# Shaping a minibinder to the surface of RusA

A surface that mixes arginines with alanines poses an awkward chemical problem. Arginine is long, flexible and positively charged, while alanine offers only a methyl group to pack against. This site combined both along a helical face, beside a strand bearing larger hydrophobic side chains. The target was RusA, a prophage-encoded Holliday junction resolvase from Paracoccaceae, and the binder had 85 residues.

Target sequence: MIVARIILPWPPSNLSPNGSQKGLRGKRASARAYKATCAAIMREKGRAVQKLPAGAVVERVTLTYCPPPRVRLNGYDFDNMGKRMKQGLDALAEAIGVDDGEWLELLQKRGERCRDGAVIVEIEVGE

Starting binder: QEEEEEEEEEEEEFEKLLSKAFKLFSKRNPKGKNGVRAARDVVKEVYSDSGIDFSKLEKGGKESEEVKILIESLLTYHRIMKLNQ

The two are predicted to dock like this:
């Protein structure tokens, strides 16, 4: 059953692991800020991603990538996006109380472009 | 190993600034076209309340990268919250 659907920000491009090592302090700050932003969105009243009951099994987390208009298809391949979303997934794992190492499936999809980009996250828990 | 410990301490301090900024920005709930100024004002206040000299952020004509990241994070949060409506 899908227990949560939430929209997260498009991850900054400087979170790519293949980028320059110069500006490492800025890259770390961006990673922390992205995680904090995702956590804040998840905690907002009425859209809360809640801690799951003890023993709940996360069967699938689905990430739908909705890029901004000028991002080319090869500029957001699944490998790159998965690494850029690391901090967002860490925030999600903390919010639901289930480490991402225990999620049974992680599905990545491409969605429709939107003005500023977005990542739609859906969480499926077993019955 | 010593560098990892120092980096962890710096990251914890930045995380505290982020948390304070999000709380204050949400409390002010800026509307309309004034979001950029509201975000800058929140960041300035958070740095001041934390005892950090904000005036050094304009030295040399460039803002601290952290300040820019904080401002952009608040603006991004505001935009994305509208999408989650």
């Amino acid at each position: 059953m899908i227990v949560a659907r939430i929209i997260l920000p498009w991850p900054p491009s400087n979170l790519s692991p293949n980028g320059s090592q110069k500006g490492l302090r800025g890259k770390r700050a961006s990673a922390r800020a992205y995680k904090a932003t995702c956590a804040a969105i998840m905690r907002e009243k009425g859209r809360a991603v809640q801690k799951l009951p003890a023993g709940a099994v996360v069967e699938r987390v689905t990430l739908t990538y909705c890029p901004p208009p000028r991002v080319r298809l090869n500029g957001y391949d699944f490998d790159n996006m998965g690494k850029r979303m690391k901090q967002g997934l860490d925030a999600l794992a903390e919010a639901i109380g289930v480490d991402d190492g225990e999620w049974l499936e992680l599905l990545q999809k491409r969605g429709e472009r939107c003005r500023d980009g977005a990542v739609i996250v859906e969480i499926e828990v077993g019955e | 190993q010593e560098e990892e410990e120092e980096e962890e301490e710096e990251e914890e301090e930045f995380e505290k600034l982020l948390s304070k900024a999000f709380k204050l920005f949400s409390k002010r709930n800026p509307k309309g076209k004034n979001g950029v100024r509201a975000a800058r004002d929140v960041v300035k206040e958070v740095y001041s309340d934390s005892g950090i000299d904000f005036s050094k952020l304009e030295k040399g004509g460039k803002e601290s990268e952290e300040v820019k990241i904080l401002i952009e994070s608040l603006l991004t949060y505001h935009r994305i919250m509208k999408l989650n409506q």

The complex structures were predictions, and all effects on binding were computed from them, not measured.

The binder's glutamate-rich helix 1 initially faced target R25, R28 and R32, then ran along the alanines. Its helix 3 reached across to target I7, P9 and I41. Each candidate carried binder mutations made on the baseline, the best design up to that point.

## Candidate 1

With E to H at position 15 and F to H at position 22, the candidate ranked below the baseline for predicted binding. Binder H15 touched target A36 but gave up the salt bridge to R32, and H22 only grazed target T37 and A40. Salt bridges from binder E10 and E11 also disappeared. Largely neutral yet polar, histidine probably replaced neither a charge nor a hydrophobic ring well.

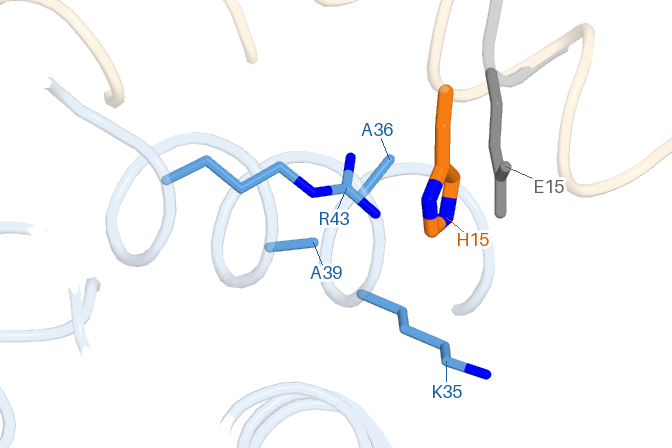
E to H at position 15 near target A36 and A39, with the old binder overlaid on the new pose, the old side chain gray, the new one orange and target residues blue. These views use one predicted model apiece and draw its polar contacts as dashes; the description keeps to bonds found in a majority of the models.

## Candidate 2

In the presence of I to A at position 80 and N to L at position 84, predicted binding appeared greatly diminished. Binder I80 had nestled among target I7, L8, P9 and I41, whereas alanine reached only I41. Leucine could not reproduce the hydrogen bond from binder N84 to the target I7 backbone, and L83 lost its hold on I7 too. Both mutations plausibly loosened the same corner.

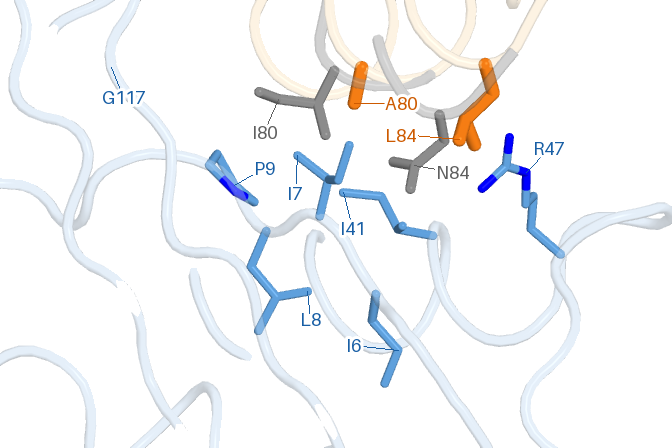
I to A at position 80 and N to L at position 84, beside target I7, I41 and R47.

## Candidate 3

Installing I to R at position 69 and Y to E at position 77 gave an inferior binder in the model. The pose changed: binder R69 left target A29 and S30 for the like-charged R113, while E77 abandoned target A40, I41 and E44 for R115. Charges seemed poorly suited to these packing positions.

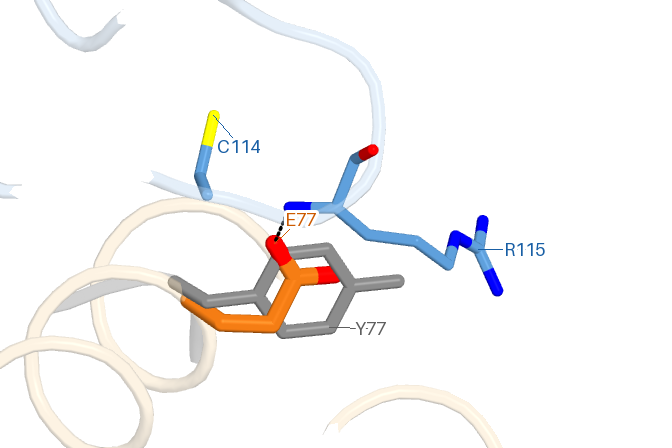
Y to E at position 77 near target C114 and R115, with the old binder overlaid on the new pose.

## Candidate 4

This candidate combined E to L at position 11, F to L at position 22, K to R at position 62 and I to L at position 69. Benchmarked against the baseline, it ranked higher for predicted binding.

Binder L11 exchanged a salt bridge with target R32 for packing against R28 and A29, while binder E8 picked up R32. An arginine's hydrocarbon stem can support a leucine, so the design may have gained hydrophobic contact while keeping the charge paired. Binder L22 still covered target A36 and A40, L69 settled on A29 and A33, and F14 gained L24 and A33. Binder R62 had no steady partner. No mutation could be credited alone, and all four entered the new baseline.

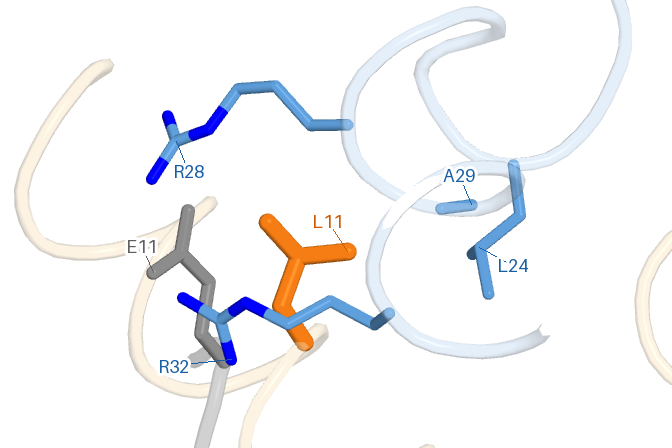
E to L at position 11, beside target R28, A29 and R32.

## Candidate 5

With E to Y at position 65, Y to D at position 77, M to D at position 81 and L to E at position 83, modelled binding fell sharply. No reliable pose emerged. Binder Y77, M81 and L83 had covered target A40, I41 and I7, so their acidic replacements probably faced a cost of burial, along with repulsion from target E44.

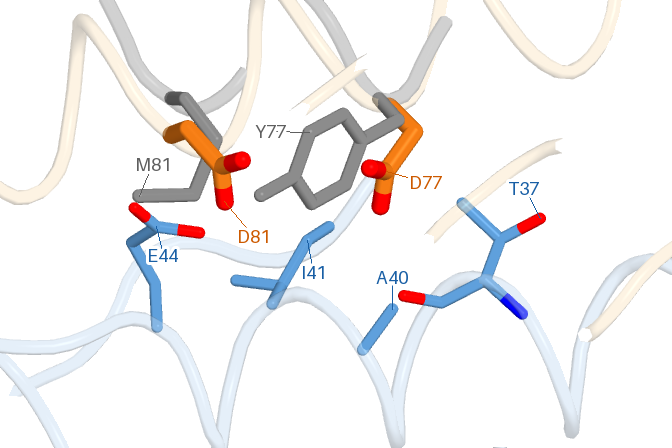
Y to D at position 77 and M to D at position 81, overlaid on the earlier pose near target I41 and E44.

## Candidate 6

Introducing E to D at position 7 and L to V at position 22 produced a weaker predicted binder. Binder D7 paired with target R32 instead of R28, and V22 lost steady contact with target A36 and A40. Each mutation preserved the chemistry but shortened the side chain, suggesting that reach mattered.

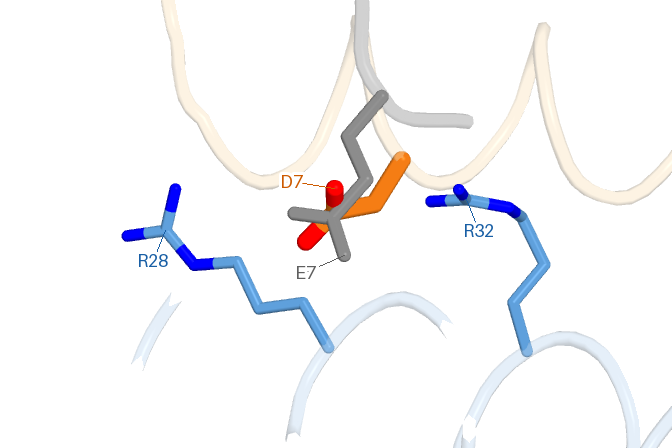
E to D at position 7 near target R28 and R32, with the old binder overlaid on the new pose.

## Candidate 7

The mutations were L to I at position 69, Y to E at position 77, M to I at position 81 and L to K at position 83. The candidate ranked below the baseline for computed binding. Binder I69 lost target A33, and I81 lost I41, although K83 still touched I7. Binder E77 placed a negative charge near target E44, where tyrosine had formed a hydrogen bond. A new salt bridge between binder E66 and target R25 apparently could not compensate.

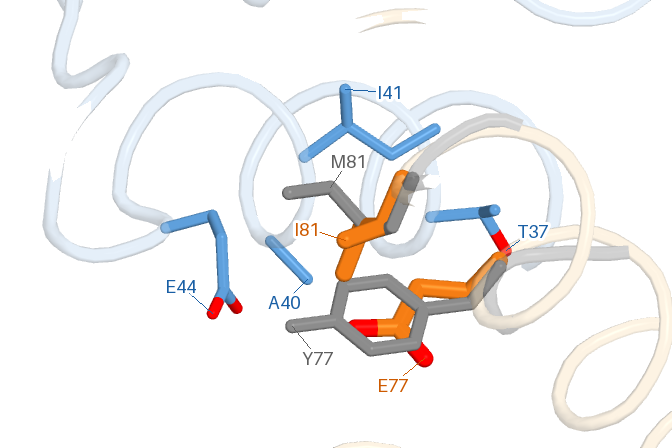
Y to E at position 77 and M to I at position 81, facing target T37, A40, I41 and E44.

## Candidate 8

In the presence of S to K at position 26 and N to W at position 84, predicted binding appeared diminished. Binder K26 turned a hydrogen bond with target E44 into a salt bridge, and W84 spread across target I6, I7, I41 and R47. Those contacts looked attractive, but the hydrogen bonds of binder N84 were gone. Precise polar pairing may have been worth more than bulk.

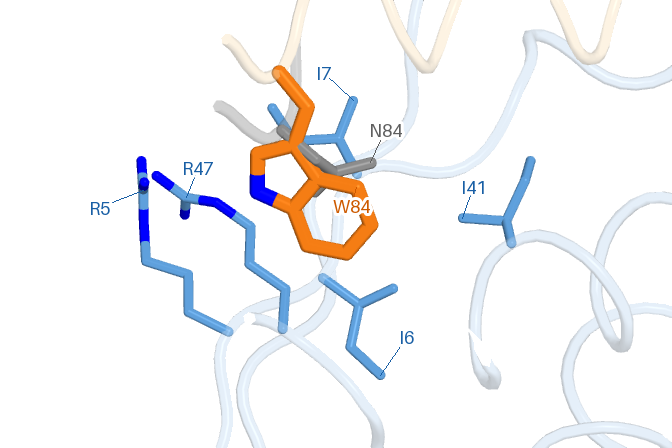
N to W at position 84, beside target I6, I7, I41 and R47.

## Candidate 9

With L to K at position 22 and E to M at position 66, the design was expected to be an inferior binder. Binder K22 merely brushed target A40, and neighbouring L18 lost A36. Binder M66 found target A29 and R79 gained hydrogen bonds to the target backbone, but these seemingly did not offset the uncovered alanines.

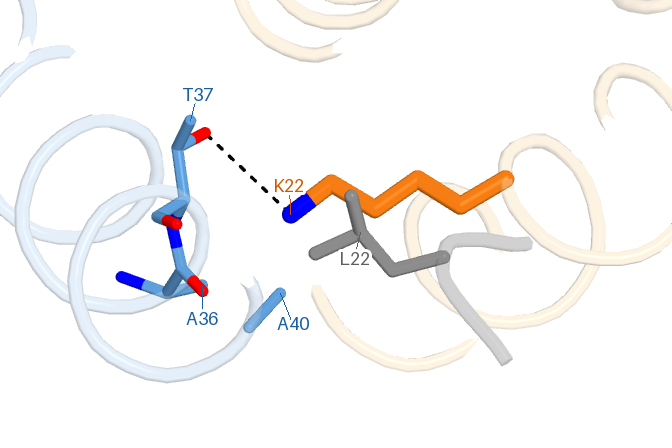
L to K at position 22, opposite target A36, T37 and A40.

## Candidate 10

Carrying L to F at position 22, T to E at position 76, I to V at position 80 and L to F at position 83, this candidate trailed the baseline in predicted binding. Binder F22 regained target T37, and E76 stayed on P9. However, binder V80 lost target L8 and F83 lost I7, so thinner packing along the strand was a plausible cause.

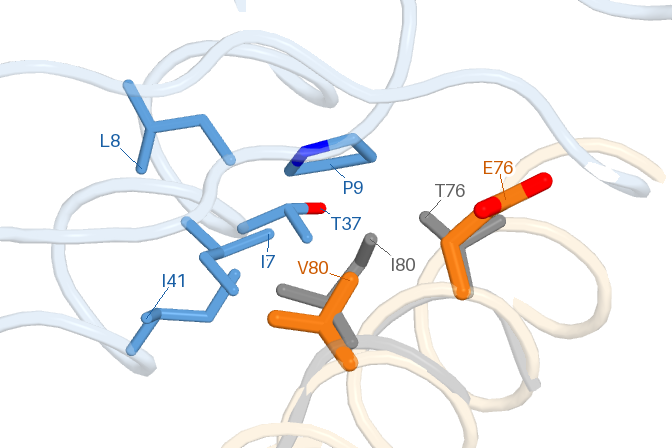
I to V at position 80 and T to E at position 76, near target I7, L8, P9 and I41.

## Candidate 11

After L to D at position 11 and E to Q at position 65, computed binding appeared much weaker. Binder D11 formed a salt bridge with target R32, but E8 lost its own, and the leucine's packing on target R28 and A29 vanished. Position 65 had no steady contact either way. This pointed to position 11, where a charge seemed less useful than hydrophobic cover.

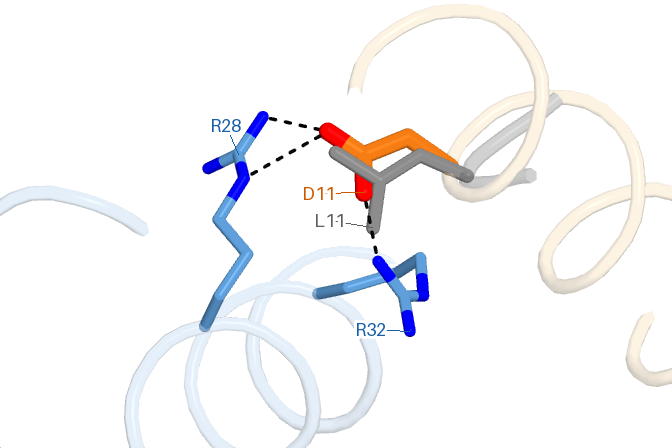
L to D at position 11 near target R28 and R32, with the old binder overlaid on the new pose.

## Candidate 12

Combining E to F at position 12, L to K at position 22, E to A at position 65 and L to F at position 83 yielded a far poorer predicted binder. The pose shifted, and binder K22 again left target A36 behind. Binder F83 kept target I7, while F12 and A65 had no steady partners. Binder E8 and L11 lost target R32 and R28 respectively, suggesting a disturbance along helix 1.

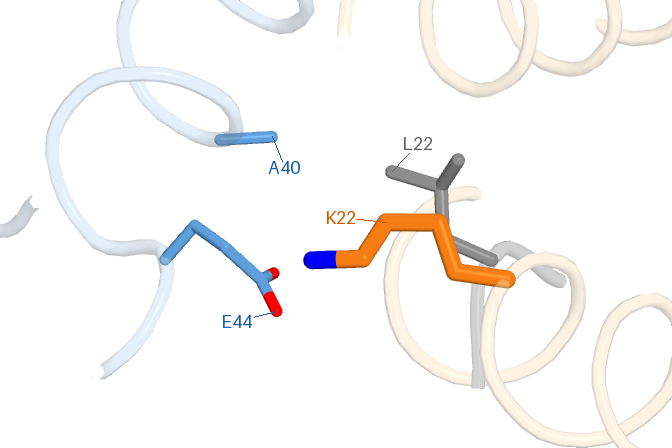
L to K at position 22 near target A40 and E44, with the old binder overlaid on the new pose.

## Candidate 13

With S to D at position 73 and N to T at position 84, the candidate ranked far lower for predicted binding. Its pose was too uncertain to interpret. Binder S73 had lain close to target A33 and T37, a potentially awkward place for a charge, and threonine may have been too short to replace the asparagine's bond to the target backbone.

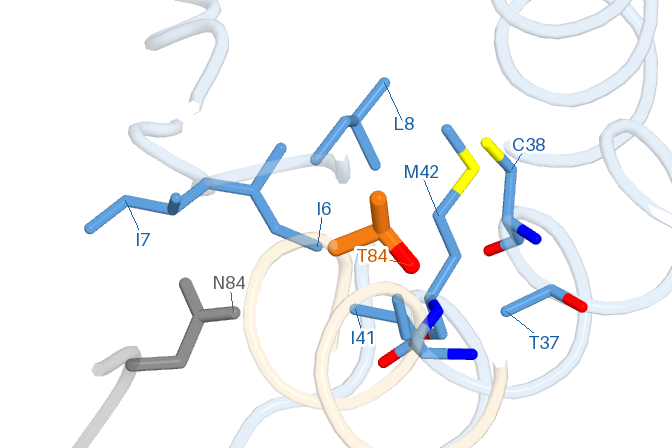
N to T at position 84, overlaid on the earlier pose near target I7 and I41.

## Candidate 14

In the presence of L to F at position 11 and L to Q at position 83, modelled binding declined. Binder F11 retained target R28 and A29 and added R32, but Q83 scarcely touched target I7. Weaker cover of that isoleucine was a likely cost, though the ring's own effect remained unresolved.

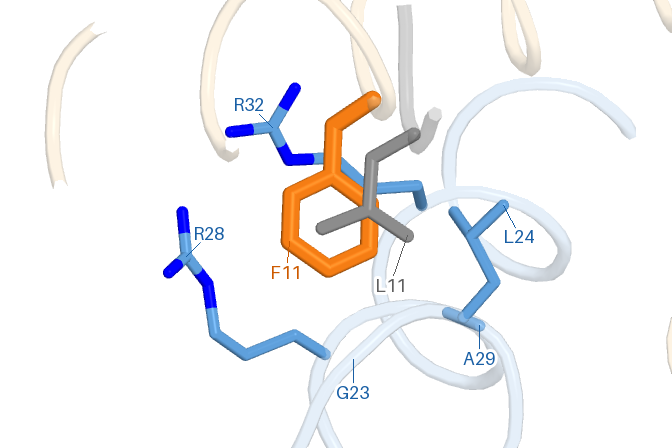
L to F at position 11, against target R28, A29 and R32.

## Candidate 15

Installing E to V at position 8, S to N at position 26, E to Q at position 65 and L to I at position 83 gave an inferior predicted binder. Binder N26 and I83 preserved contacts with target E44 and I7 respectively, and Q65 remained unengaged. The clearest loss was at binder position 8, where valine could not form the salt bridges to target R28 and R32.

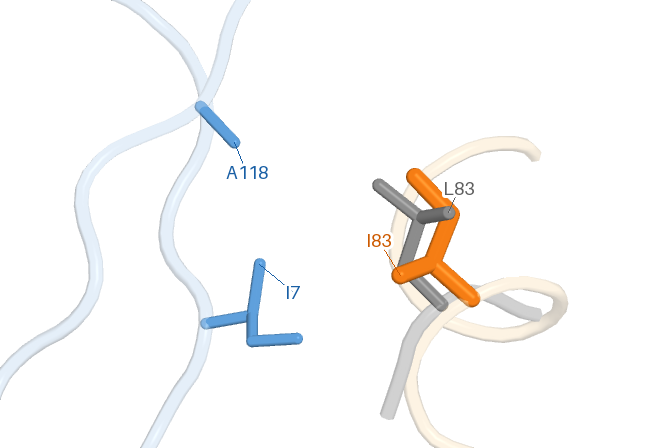
L to I at position 83, beside target I7 and A118.

## Candidate 16

Against the baseline, E to Q at position 8 with L to V at position 69 ranked lower for predicted binding. Binder Q8 kept the glutamate's size but lost its charge and salt bridges. Binder V69 hardly reached target A33 and left A29, while F14 also lost A33. Both weaker attraction and looser packing could have contributed.

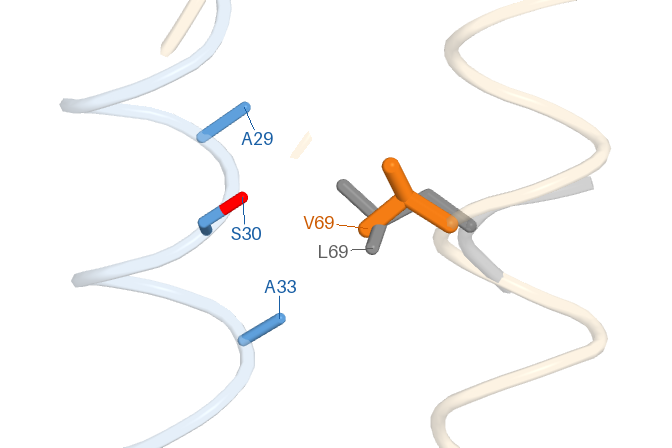
L to V at position 69, opposite target A29, S30 and A33.

## Candidate 17

In the presence of E to Y at position 66 and I to T at position 80, predicted binding appeared enhanced. Binder Y66 packed on target A29, where the glutamate had touched L24. Binder T80, branched like isoleucine but more polar, kept target I7, L8, P9 and I41.

The aromatic ring may have improved cover of the alanine face, but the mutations were not separated and the contacts did not fully explain the gain. It came despite binder F14 losing target L24 and binder R62 approaching the like-charged R25. Both mutations were carried into the baseline.

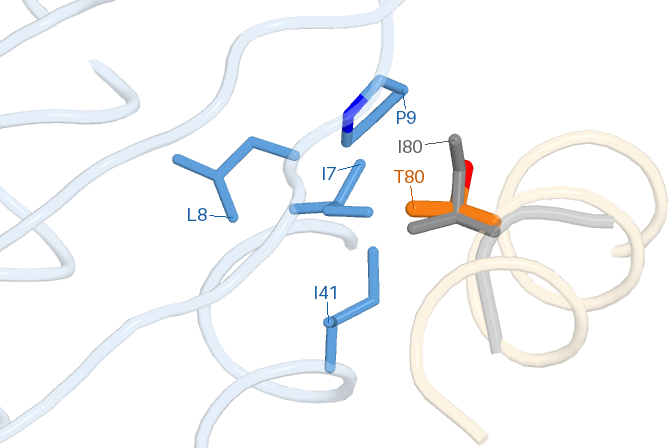
I to T at position 80, among target I7, L8, P9 and I41.

## Candidate 18

With E to D at position 7, F to I at position 14, Y to N at position 77 and T to F at position 80, the design was predicted to be an inferior binder. Binder D7 kept target R25 but lost R28, and E10 lost its bridge to R25. Binder I14 no longer held target A29 and A33, while N77 barely reached A40 and I41 and lost the bond to E44. Binder F80 added target A118, apparently too little to offset the smaller side chains elsewhere.

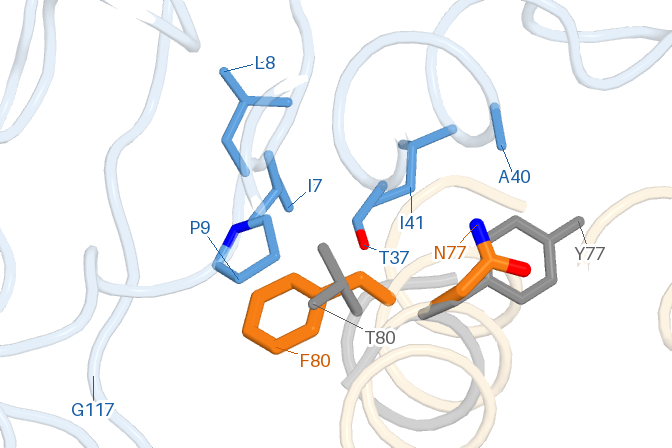
T to F at position 80 and Y to N at position 77, near target I7, P9, A40 and I41.

## The resulting design

Candidate 17 was the best overall, with a confidently modelled interface and better predicted binding than the start. It carried L11, L22, R62, Y66, L69 and T80.

Final binder: QEEEEEEEEELEEFEKLLSKALKLFSKRNPKGKNGVRAARDVVKEVYSDSGIDFSKLEKGGRESEYVKLLIESLLTYHRTMKLNQ

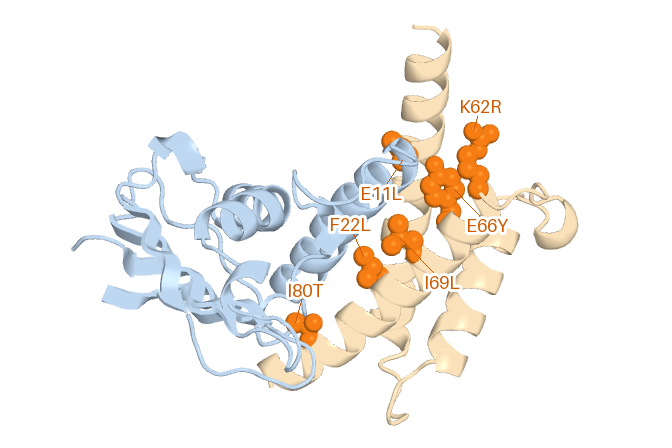
The whole final complex, with the target pale blue, the binder pale orange and side chains that differ from the start shown as orange spheres.

## What this target wanted

Because mutations always came in groups, individual preferences remained inferences. The predictions favored a hydrophobic stripe over target A29, A33, A36 and A40, supplied by binder L11, F14, L18, L22, Y66 and L69. Glutamates suited its border, where binder E7, E10 and E15 paired with target R25, R28 and R32. Binder E8 also seemed worth keeping, although its salt bridges did not persist in the final model.

At the other end, the predictions favored binder Y77 for packing on target A40 and I41 while hydrogen bonding to E44, with M81 and S26 alongside. Position 80 suited isoleucine or threonine contacting target I7 through P9 and I41. Binder L83 covered target I7, and N84 bonded to its backbone.

The changes to avoid, according to the predictions, were charges at binder positions 22, 69 and 77, aspartate at 11, shortened side chains opposite the alanines, and replacement of N84. An added salt bridge or a broader contact was repeatedly insufficient when existing packing or hydrogen bonds were lost.